# Reading a nanobody interface, one trial at a time

Our target was a pectinesterase catalytic domain-containing protein from lamiids.

Target sequence: MQRQFFRDCEIYGTIDFICGDATAVFQNCLIEARTPMAKQYNTITAQHREAEDVESGIVLQNCTIKATHDLEKLNNVTTYLGRPWGIFSRTVIMESYIDTLIDPRGWVEWIESTNKSAVSRRPYYLEYKNRGPGAVTKGRVTWASVTTDPNIASNFTVRQFIKGGEWIPANIPRYLDLS

Starting nanobody, numbered sequentially along the chain: QVQLQESGGGLVQAGGSLRLSCAASERTSSFNTIGWFRQGPGKEREFAAAIYTYVNITYYADSVKGRFTISRDNDKNTVYLQMNSLKPDDTAVYYCAASTSNDVDLYYNPGAYDYWGQGTQVTVSS

In silico complex, binder last:
Amino acid sequence: MQRQFFRDCEIYGTIDFICGDATAVFQNCLIEARTPMAKQYNTITAQHREAEDVESGIVLQNCTIKATHDLEKLNNVTTYLGRPWGIFSRTVIMESYIDTLIDPRGWVEWIESTNKSAVSRRPYYLEYKNRGPGAVTKGRVTWASVTTDPNIASNFTVRQFIKGGEWIPANIPRYLDLS
Amino acid sequence: QVQLQESGGGLVQAGGSLRLSCAASERTSSFNTIGWFRQGPGKEREFAAAIYTYVNITYYADSVKGRFTISRDNDKNTVYLQMNSLKPDDTAVYYCAASTSNDVDLYYNPGAYDYWGQGTQVTVSS
């Protein structure tokens, strides 16, 4: 799996629009959920890690997560931070602003369309020092983790998670570590 | 049913060492946190050590820091507590506990732990 670094990007979508099995950090990005089709809900991430020994994951650090203007006016559309496409799906959101759009549960189950007794999913979701009205963690699903311990979060920095100090060109702005 | 079984307790002289084991009926990665608690004579159960299983971050009570080491063996569903430089004040029943709580910061709180072993006695003589 490839190591990826996205800095100062604007990313828009509805369902699973940040997805895949790369080892990726999105830093200082604007992430805007759009209005989905009728009776749909939004999921921002869908990480596809399928084995415990695979080092992939999606990290959002110092990002802004909000609704587009059109979605902001609706009150019948649910938006989640993500859902586990892979059996061992891994997504970390840290030091980010999360607006009102996010359901208090934060995350939603991956529902198989054809197999009711499908493989038990073992996702790893971590939230660390996020801010904003959607960052309240009281209502989060029990299978997502929250912490204020920087020793846990430091495993998911540009320096540690993608080894970015070794390969990101000097002319690309970056934070290697936690703020 | 999750089951936790402690072993390795016993009688040891002050200054000695002892290693406790906690065998789980499931993989230790099924729990967010695994901890050791202890209850001395006439005292309340208190936190000793914990490990956050995903990235093996460890936590210790101040009274044991530097003397106790918690570790896990991913392949054997087992967590260990290596206890060095034992003192008579370390005499207690030691309990293994496991938590599925999503609030990792509560590692020190017995109320955050869903599963408990039966305990193993450690006695440190002078």

Every structure and binding effect here was predicted by computer, and none was measured.

## Trial 1: Two neighbors in CDR3

We began with N102→D + D103→N. The binder's N102 hydrogen-bonded to the backbone of target V141 and A144, touched T142, and paired backbone to backbone with V146. Binder D103 rested against that same valine.

Predicted binding was sharply reduced, and no reliable binding geometry emerged. Aspartate lacks asparagine's hydrogen-bond donor, which may have mattered, but the two swaps could not be separated.

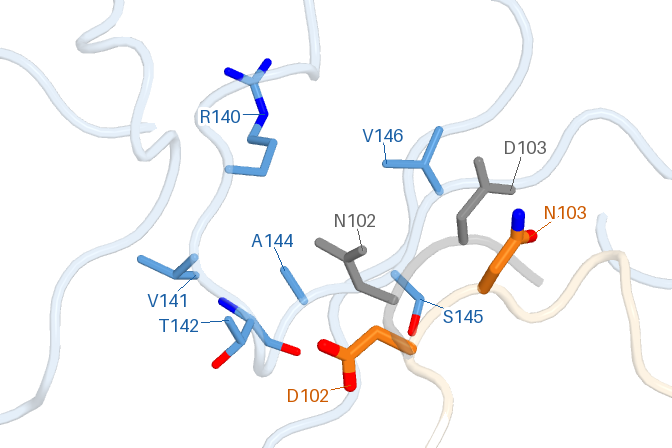
N102→D + D103→N near target V141, A144 and V146, with old side chains gray, new ones orange and target residues blue. Only one of the repeated predictions is pictured each time, with dashes for its possible hydrogen bonds; the text follows the consensus of the predictions, so the two can differ.

## Trial 2: Arginine at 100

Next came T100→R, at a CDR3 residue that only grazed target T142.

The variant was expected to be a weaker binder, and it could not be placed reliably. So faint a contact explains little, although a long, charged arginine may have been hard to accommodate.

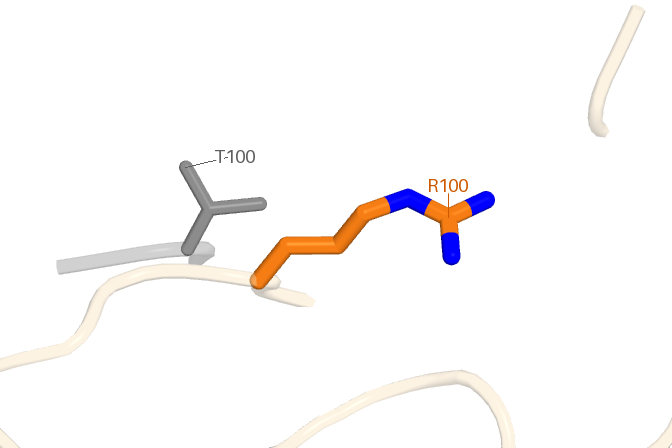
T100→R, with no target residue close enough to be drawn.

## Trial 3: Positions 54 and 100

Now consider Y54→V + T100→I. In CDR2, Y54 hydrogen-bonded to target R49 and R90 and lay against R90 and Y124, while binder T100 just reached target T142.

This pair was expected to reduce affinity greatly, and gave no dependable complex. Valine has neither tyrosine's hydroxyl nor its reach, a plausible cost, though the other swap may have contributed.

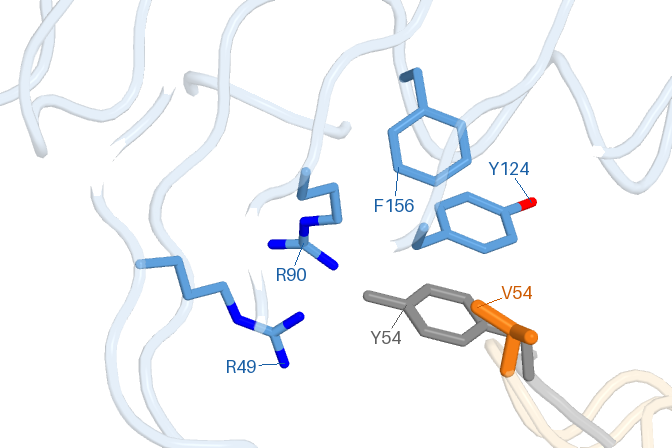
Y54→V beside target R49, R90 and Y124.

## Trial 4: Two asparagines

We then saw N32→D + N102→G. In CDR1, N32 brushed target S145, and in CDR3, N102 bonded to the target backbone at V141, A144 and V146.

Predicted binding was heavily reduced, leaving the arrangement uncertain. Glycine removes the side-chain bonds and loosens a loop, while aspartate adds charge. Either could have been responsible.

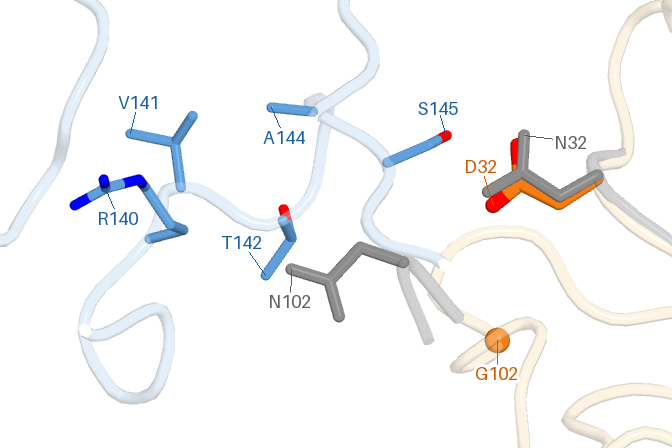
N32→D + N102→G, laid onto the earlier design's pose, near target T142, A144 and S145.

## Trial 5: Isoleucine at 102

N102→I replaced the amide that bonded to the backbone of target V141 and A144 with a branched hydrocarbon.

Predicted binding was improved, and this became the working design. I102 nestled against target R140, T142, A144 and V146 and kept the backbone pairing with V146. The broader packing apparently more than repaid the lost hydrogen bonds.

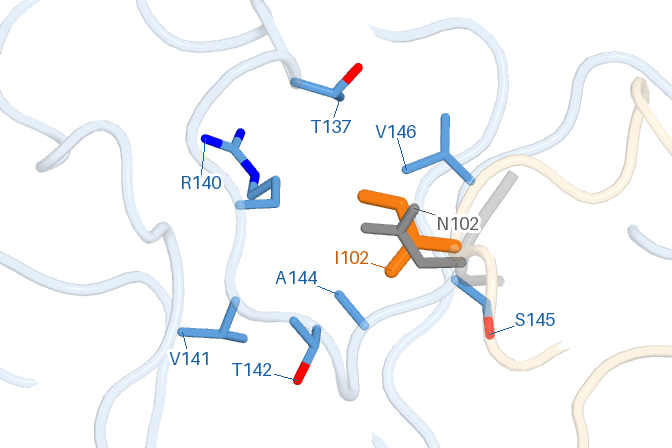
N102→I among target R140, T142, A144 and V146.

## Trial 6: Across CDR2 and CDR3

Here we had Y52→M + V55→L + I102→G + D105→N. Binder Y52 bonded to target Y124 and touched I152, and binder V55 met target N155. In CDR3, I102 had its new packing, and D105 hydrogen-bonded to target T147 and T148.

The result was expected to be a far weaker binder, with no trustworthy placement. A hydroxyl, a hydrophobic side chain and a charge vanished together, so no single swap could be blamed.

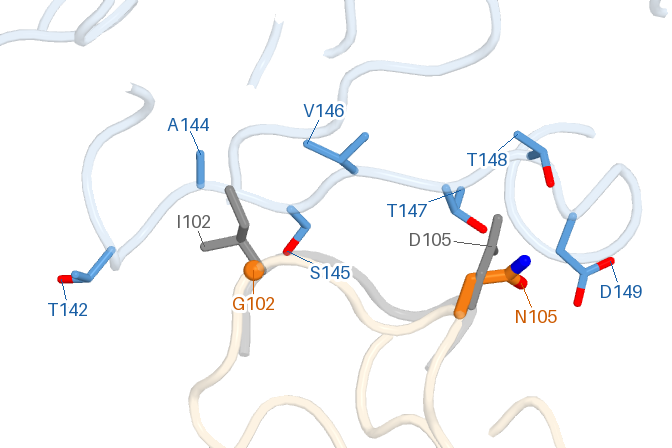
I102→G + D105→N, laid onto the earlier design's pose, along target A144, V146, T147 and T148.

## Trial 7: Two valines

V55→I + V104→I added one carbon at each site. V55 in CDR2 touched target N155, and V104 in CDR3 paired with the backbone of target V146.

The pair was expected to enhance affinity, and both swaps entered the working design. Both isoleucines reached target I152, and I104 also met T147 while keeping the backbone bond. Binder Y54 stopped leaning on target R90, but fuller hydrophobic contact around I152 probably outweighed that.

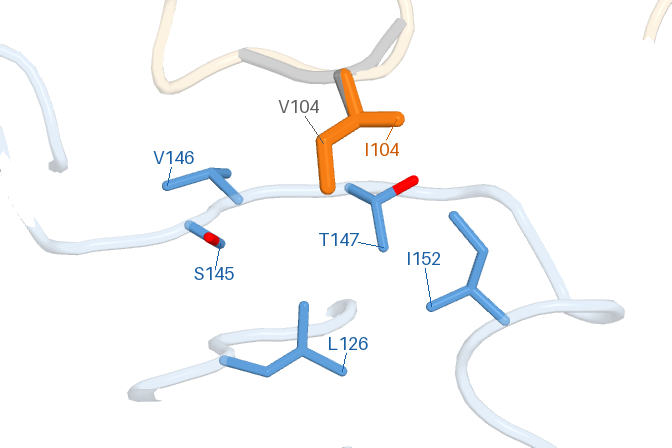
V104→I beside target V146, T147 and I152.

## Trial 8: Positions 55 and 102

I55→V + I102→N restored two starting residues. Binder I55 had lain against target I152, and binder I102 against target T142, A144 and V146.

Predicted binding was much reduced. V55 returned to target N155, and N102 regained its bonds to the backbone of target V141 and A144. Those bonds seemingly could not replace the hydrophobic contacts in this setting.

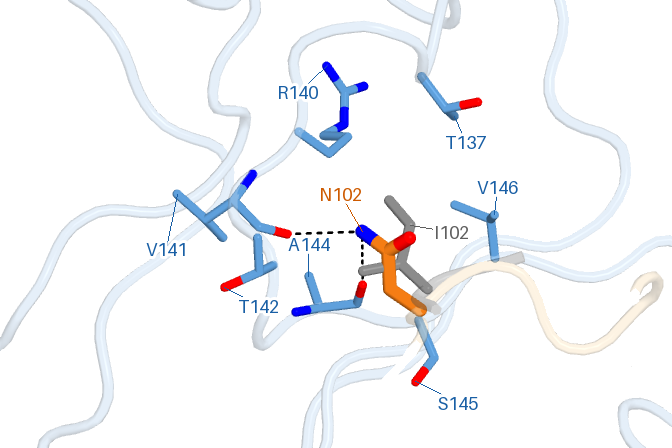
I102→N near target V141, T142, A144 and V146.

## Trial 9: Tryptophan at 54

Y54→W enlarged the CDR2 ring that bonded to target R49 and R90 and rested on Y124.

This swap was expected to reduce affinity. W54 spread over target R122, P123 and Y124 but made neither arginine hydrogen bond, and binder Y59 lost its packing against target D149. In this pose, the extra surface apparently did not cover those losses.

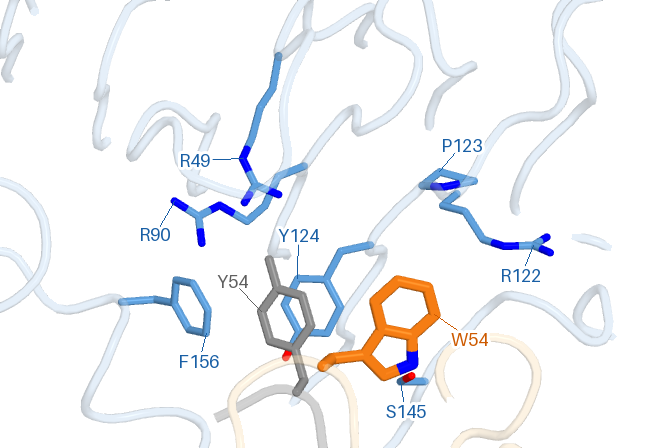
Y54→W among target R49, R90, R122, P123 and Y124.

## Trial 10: Asparagine at 102

Now take I102→N alone, at the CDR3 position that pressed against target T142, A144 and V146.

The variant was expected to be a much weaker binder. N102 bonded to the target backbone at V141, A144 and V146, but the packing disappeared. This isolated the position and supported the idea that this design depended on isoleucine's snug fit.

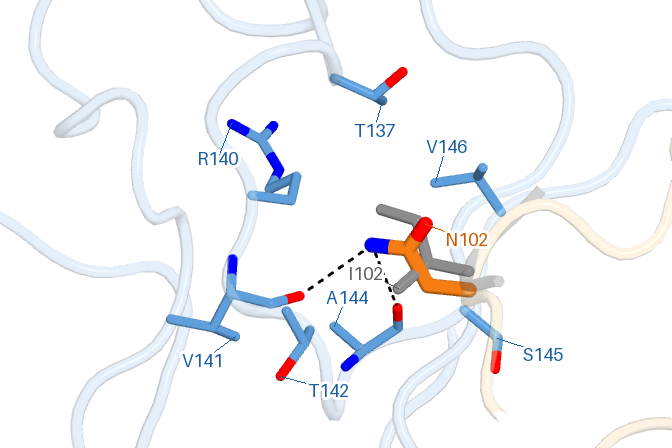
I102→N beside target T142, A144 and V146.

## Trial 11: Proline at 57

I57→P changed a CDR2 residue that contacted target N151 and I152.

Predicted binding was greatly reduced. P57 kept only I152. Farther away, binder Y52 lost its bond to target Y124, and binder D105 its packing against target T148. Proline restricts the backbone and lacks an amide hydrogen, so it may have disturbed how the loops sat.

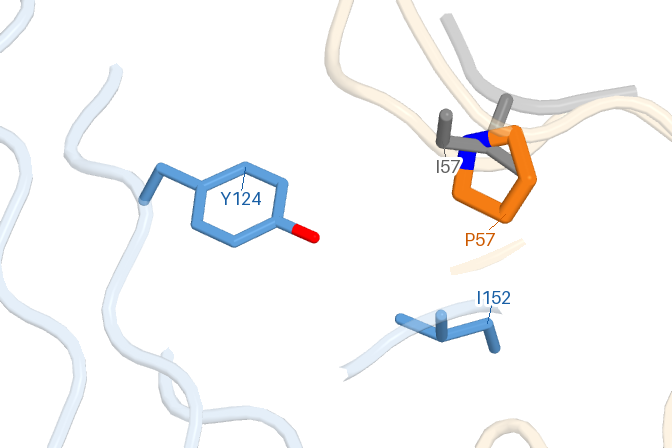
I57→P near target Y124 and I152, with the old binder laid onto the new pose.

## Trial 12: All three loops

Next was S29→K + Y52→N + I55→V + D105→N. Binder S29 skimmed target R122, binder Y52 bonded to target Y124, and both Y52 and I55 touched target I152. Binder D105 held target T147 and T148.

The combination was expected to be a weaker binder, and it docked differently. K29 found no lasting partner, N52 scarcely reached target Y124, and V55 moved to target R90 and Y124. N105 bonded to target T147 and the V146 backbone. Losing the I152 and T148 contacts may have hurt, but the rearrangement obscured individual effects.

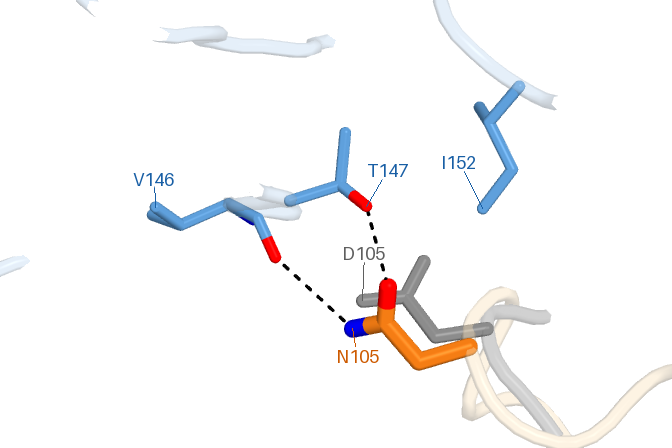
D105→N near target V146, T147 and I152, with the old binder laid onto the new pose.

## Trial 13: Asparagine at 105

D105→N by itself neutralized the CDR3 residue that bonded to target T147 and to both the side chain and backbone of T148.

It was expected to reduce affinity severely, and no convincing complex formed in the model. A carboxylate accepts hydrogen bonds through both oxygens, which probably suited these hydroxyl and backbone donors better than an amide did.

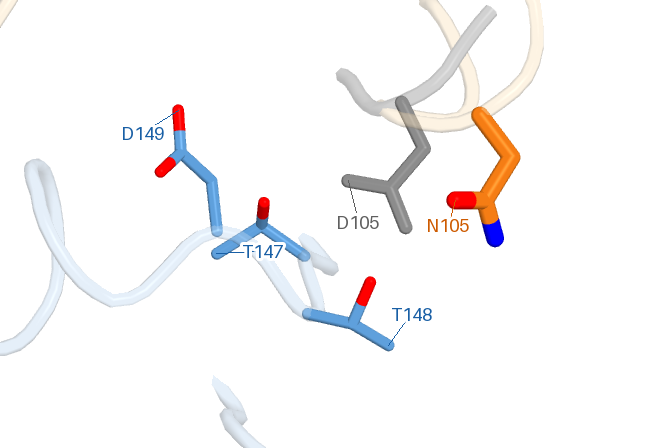
D105→N, laid onto the earlier design's pose, beside target T147, T148 and D149.

## Trial 14: Side-chain size

S29→A + I55→A + I102→F + I104→V shrank three side chains and enlarged one. Binder S29 lightly touched target R122, and I55 and I104 shared target I152. Binder I102 fitted against target T142, A144 and V146.

Predicted binding was reduced by a wide margin, and the geometry was unresolved. The smaller residues may have uncovered I152, or phenylalanine may have crowded its site.

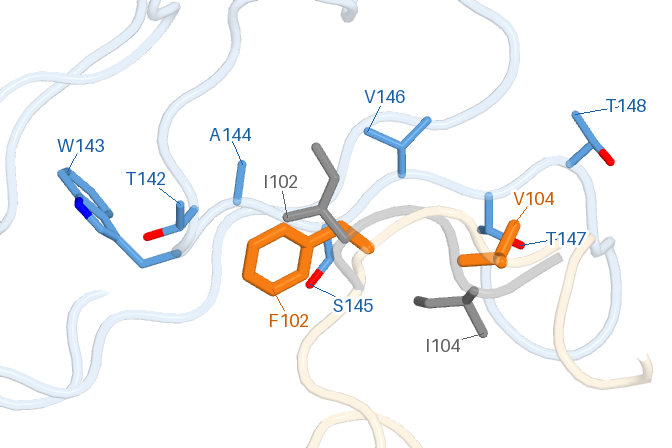
I102→F + I104→V, laid onto the earlier design's pose, along target T142, A144, V146 and T147.

## Trial 15: A pair in each of two loops

Then came Y52→N + Y54→W + I102→N + D103→N. In CDR2, Y52 engaged target Y124 and I152, and Y54 engaged target R49, R90 and Y124. In CDR3, I102 lay against target T142, A144 and V146, while D103 grazed V146.

This variant was expected to be a stronger binder, and all four swaps joined the working design. The pose shifted. N52 bonded to target S145, and W54 settled against target R122, P123 and W143. N102 touched target R140 and bonded to the backbone at V141, A144 and V146, while N103 still only grazed V146.

Notice the unchanged binder N32, which gained bonds to target S145 and the backbone of T142 and A144. In exchange, binder I55, I57 and Y59 lost contacts with target I152, N151 and D149, respectively. Y54→W and I102→N had each lowered predicted binding alone, so the gain probably came from the combination and its new polar network.

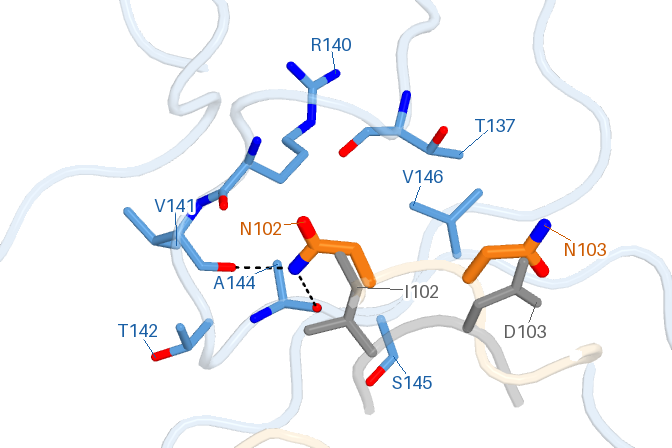
I102→N + D103→N near target R140, V141, A144 and V146.

## Trial 16: CDR1 and CDR2

N32→A + W54→Y + I55→V + N56→G made four side chains smaller. Binder N32 bonded to target T142, A144 and S145, and binder W54 covered target R122, P123 and W143. Binder I55 touched target Y124, and binder N56 bonded to target E52.

Predicted binding was steeply reduced. A32 merely brushed T142, Y54 kept only W143, V55 stayed on Y124, and G56 had no steady partner. Binder N102 gained packing against target V146, but binder N52 lost its bond to target S145. The thinner polar network and smaller ring were both plausible causes.

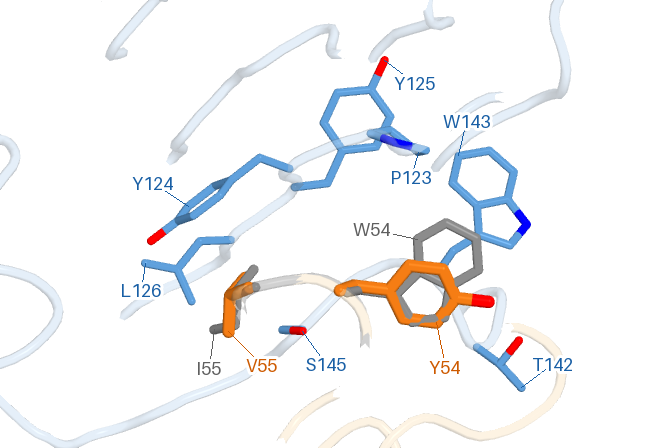
W54→Y + I55→V near target P123, Y124 and W143.

## Trial 17: Tyrosine at 32

N32→Y put an aromatic ring where the CDR1 amide bonded to target S145 and the backbone of T142 and A144.

The swap was expected to make a far weaker binder, and its position on the target was uncertain. Tyrosine was probably too bulky to reproduce those close-range bonds.

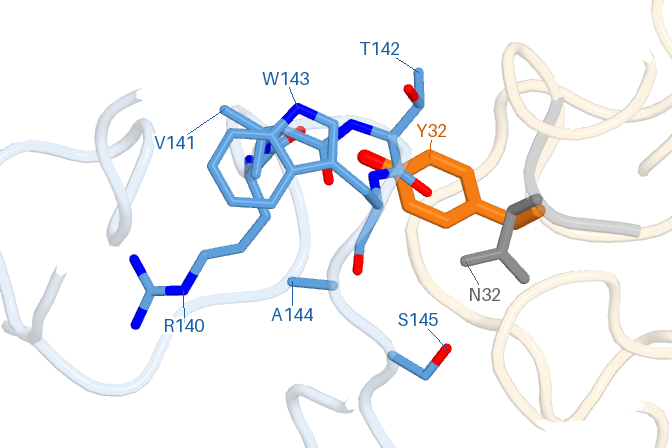
N32→Y, laid onto the earlier design's pose, beside target T142, A144 and S145.

## What the predictions favored

The best design came from trial 15 and carried Y52→N + Y54→W + V55→I + D103→N + V104→I relative to the start. It was expected to be a far stronger binder, with a confidently modelled interface.

Final sequence: QVQLQESGGGLVQAGGSLRLSCAASERTSSFNTIGWFRQGPGKEREFAAAINTWINITYYADSVKGRFTISRDNDKNTVYLQMNSLKPDDTAVYYCAASTSNNIDLYYNPGAYDYWGQGTQVTVSS

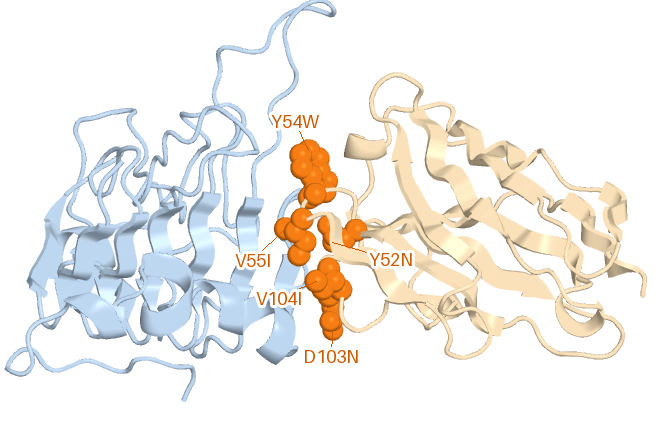
The final complex, with the target pale blue, the binder pale orange and side chains that differ from the start as orange spheres.

The predictions favored a binder that followed the target from R140 to T148. Binder positions 102 and 104 paired with the backbone of target V146, and aspartate at 105 engaged target T147 and T148. Compact amides at binder 32, 52 and 102 satisfied target S145 and the nearby backbone. In CDR2, tryptophan at 54 covered target R122, P123 and W143, and asparagine at 56 bonded to target E52. Isoleucines at binder 55, 57 and 104 met target Y124, I152 and T147, respectively.

Two preferences depended on context: before the pose shifted, the models preferred tyrosine at binder 54 and isoleucine at 102. Among single swaps, the predictions argued against tyrosine at 32, proline at 57, arginine at 100 and a neutral amide in place of the charge at 105.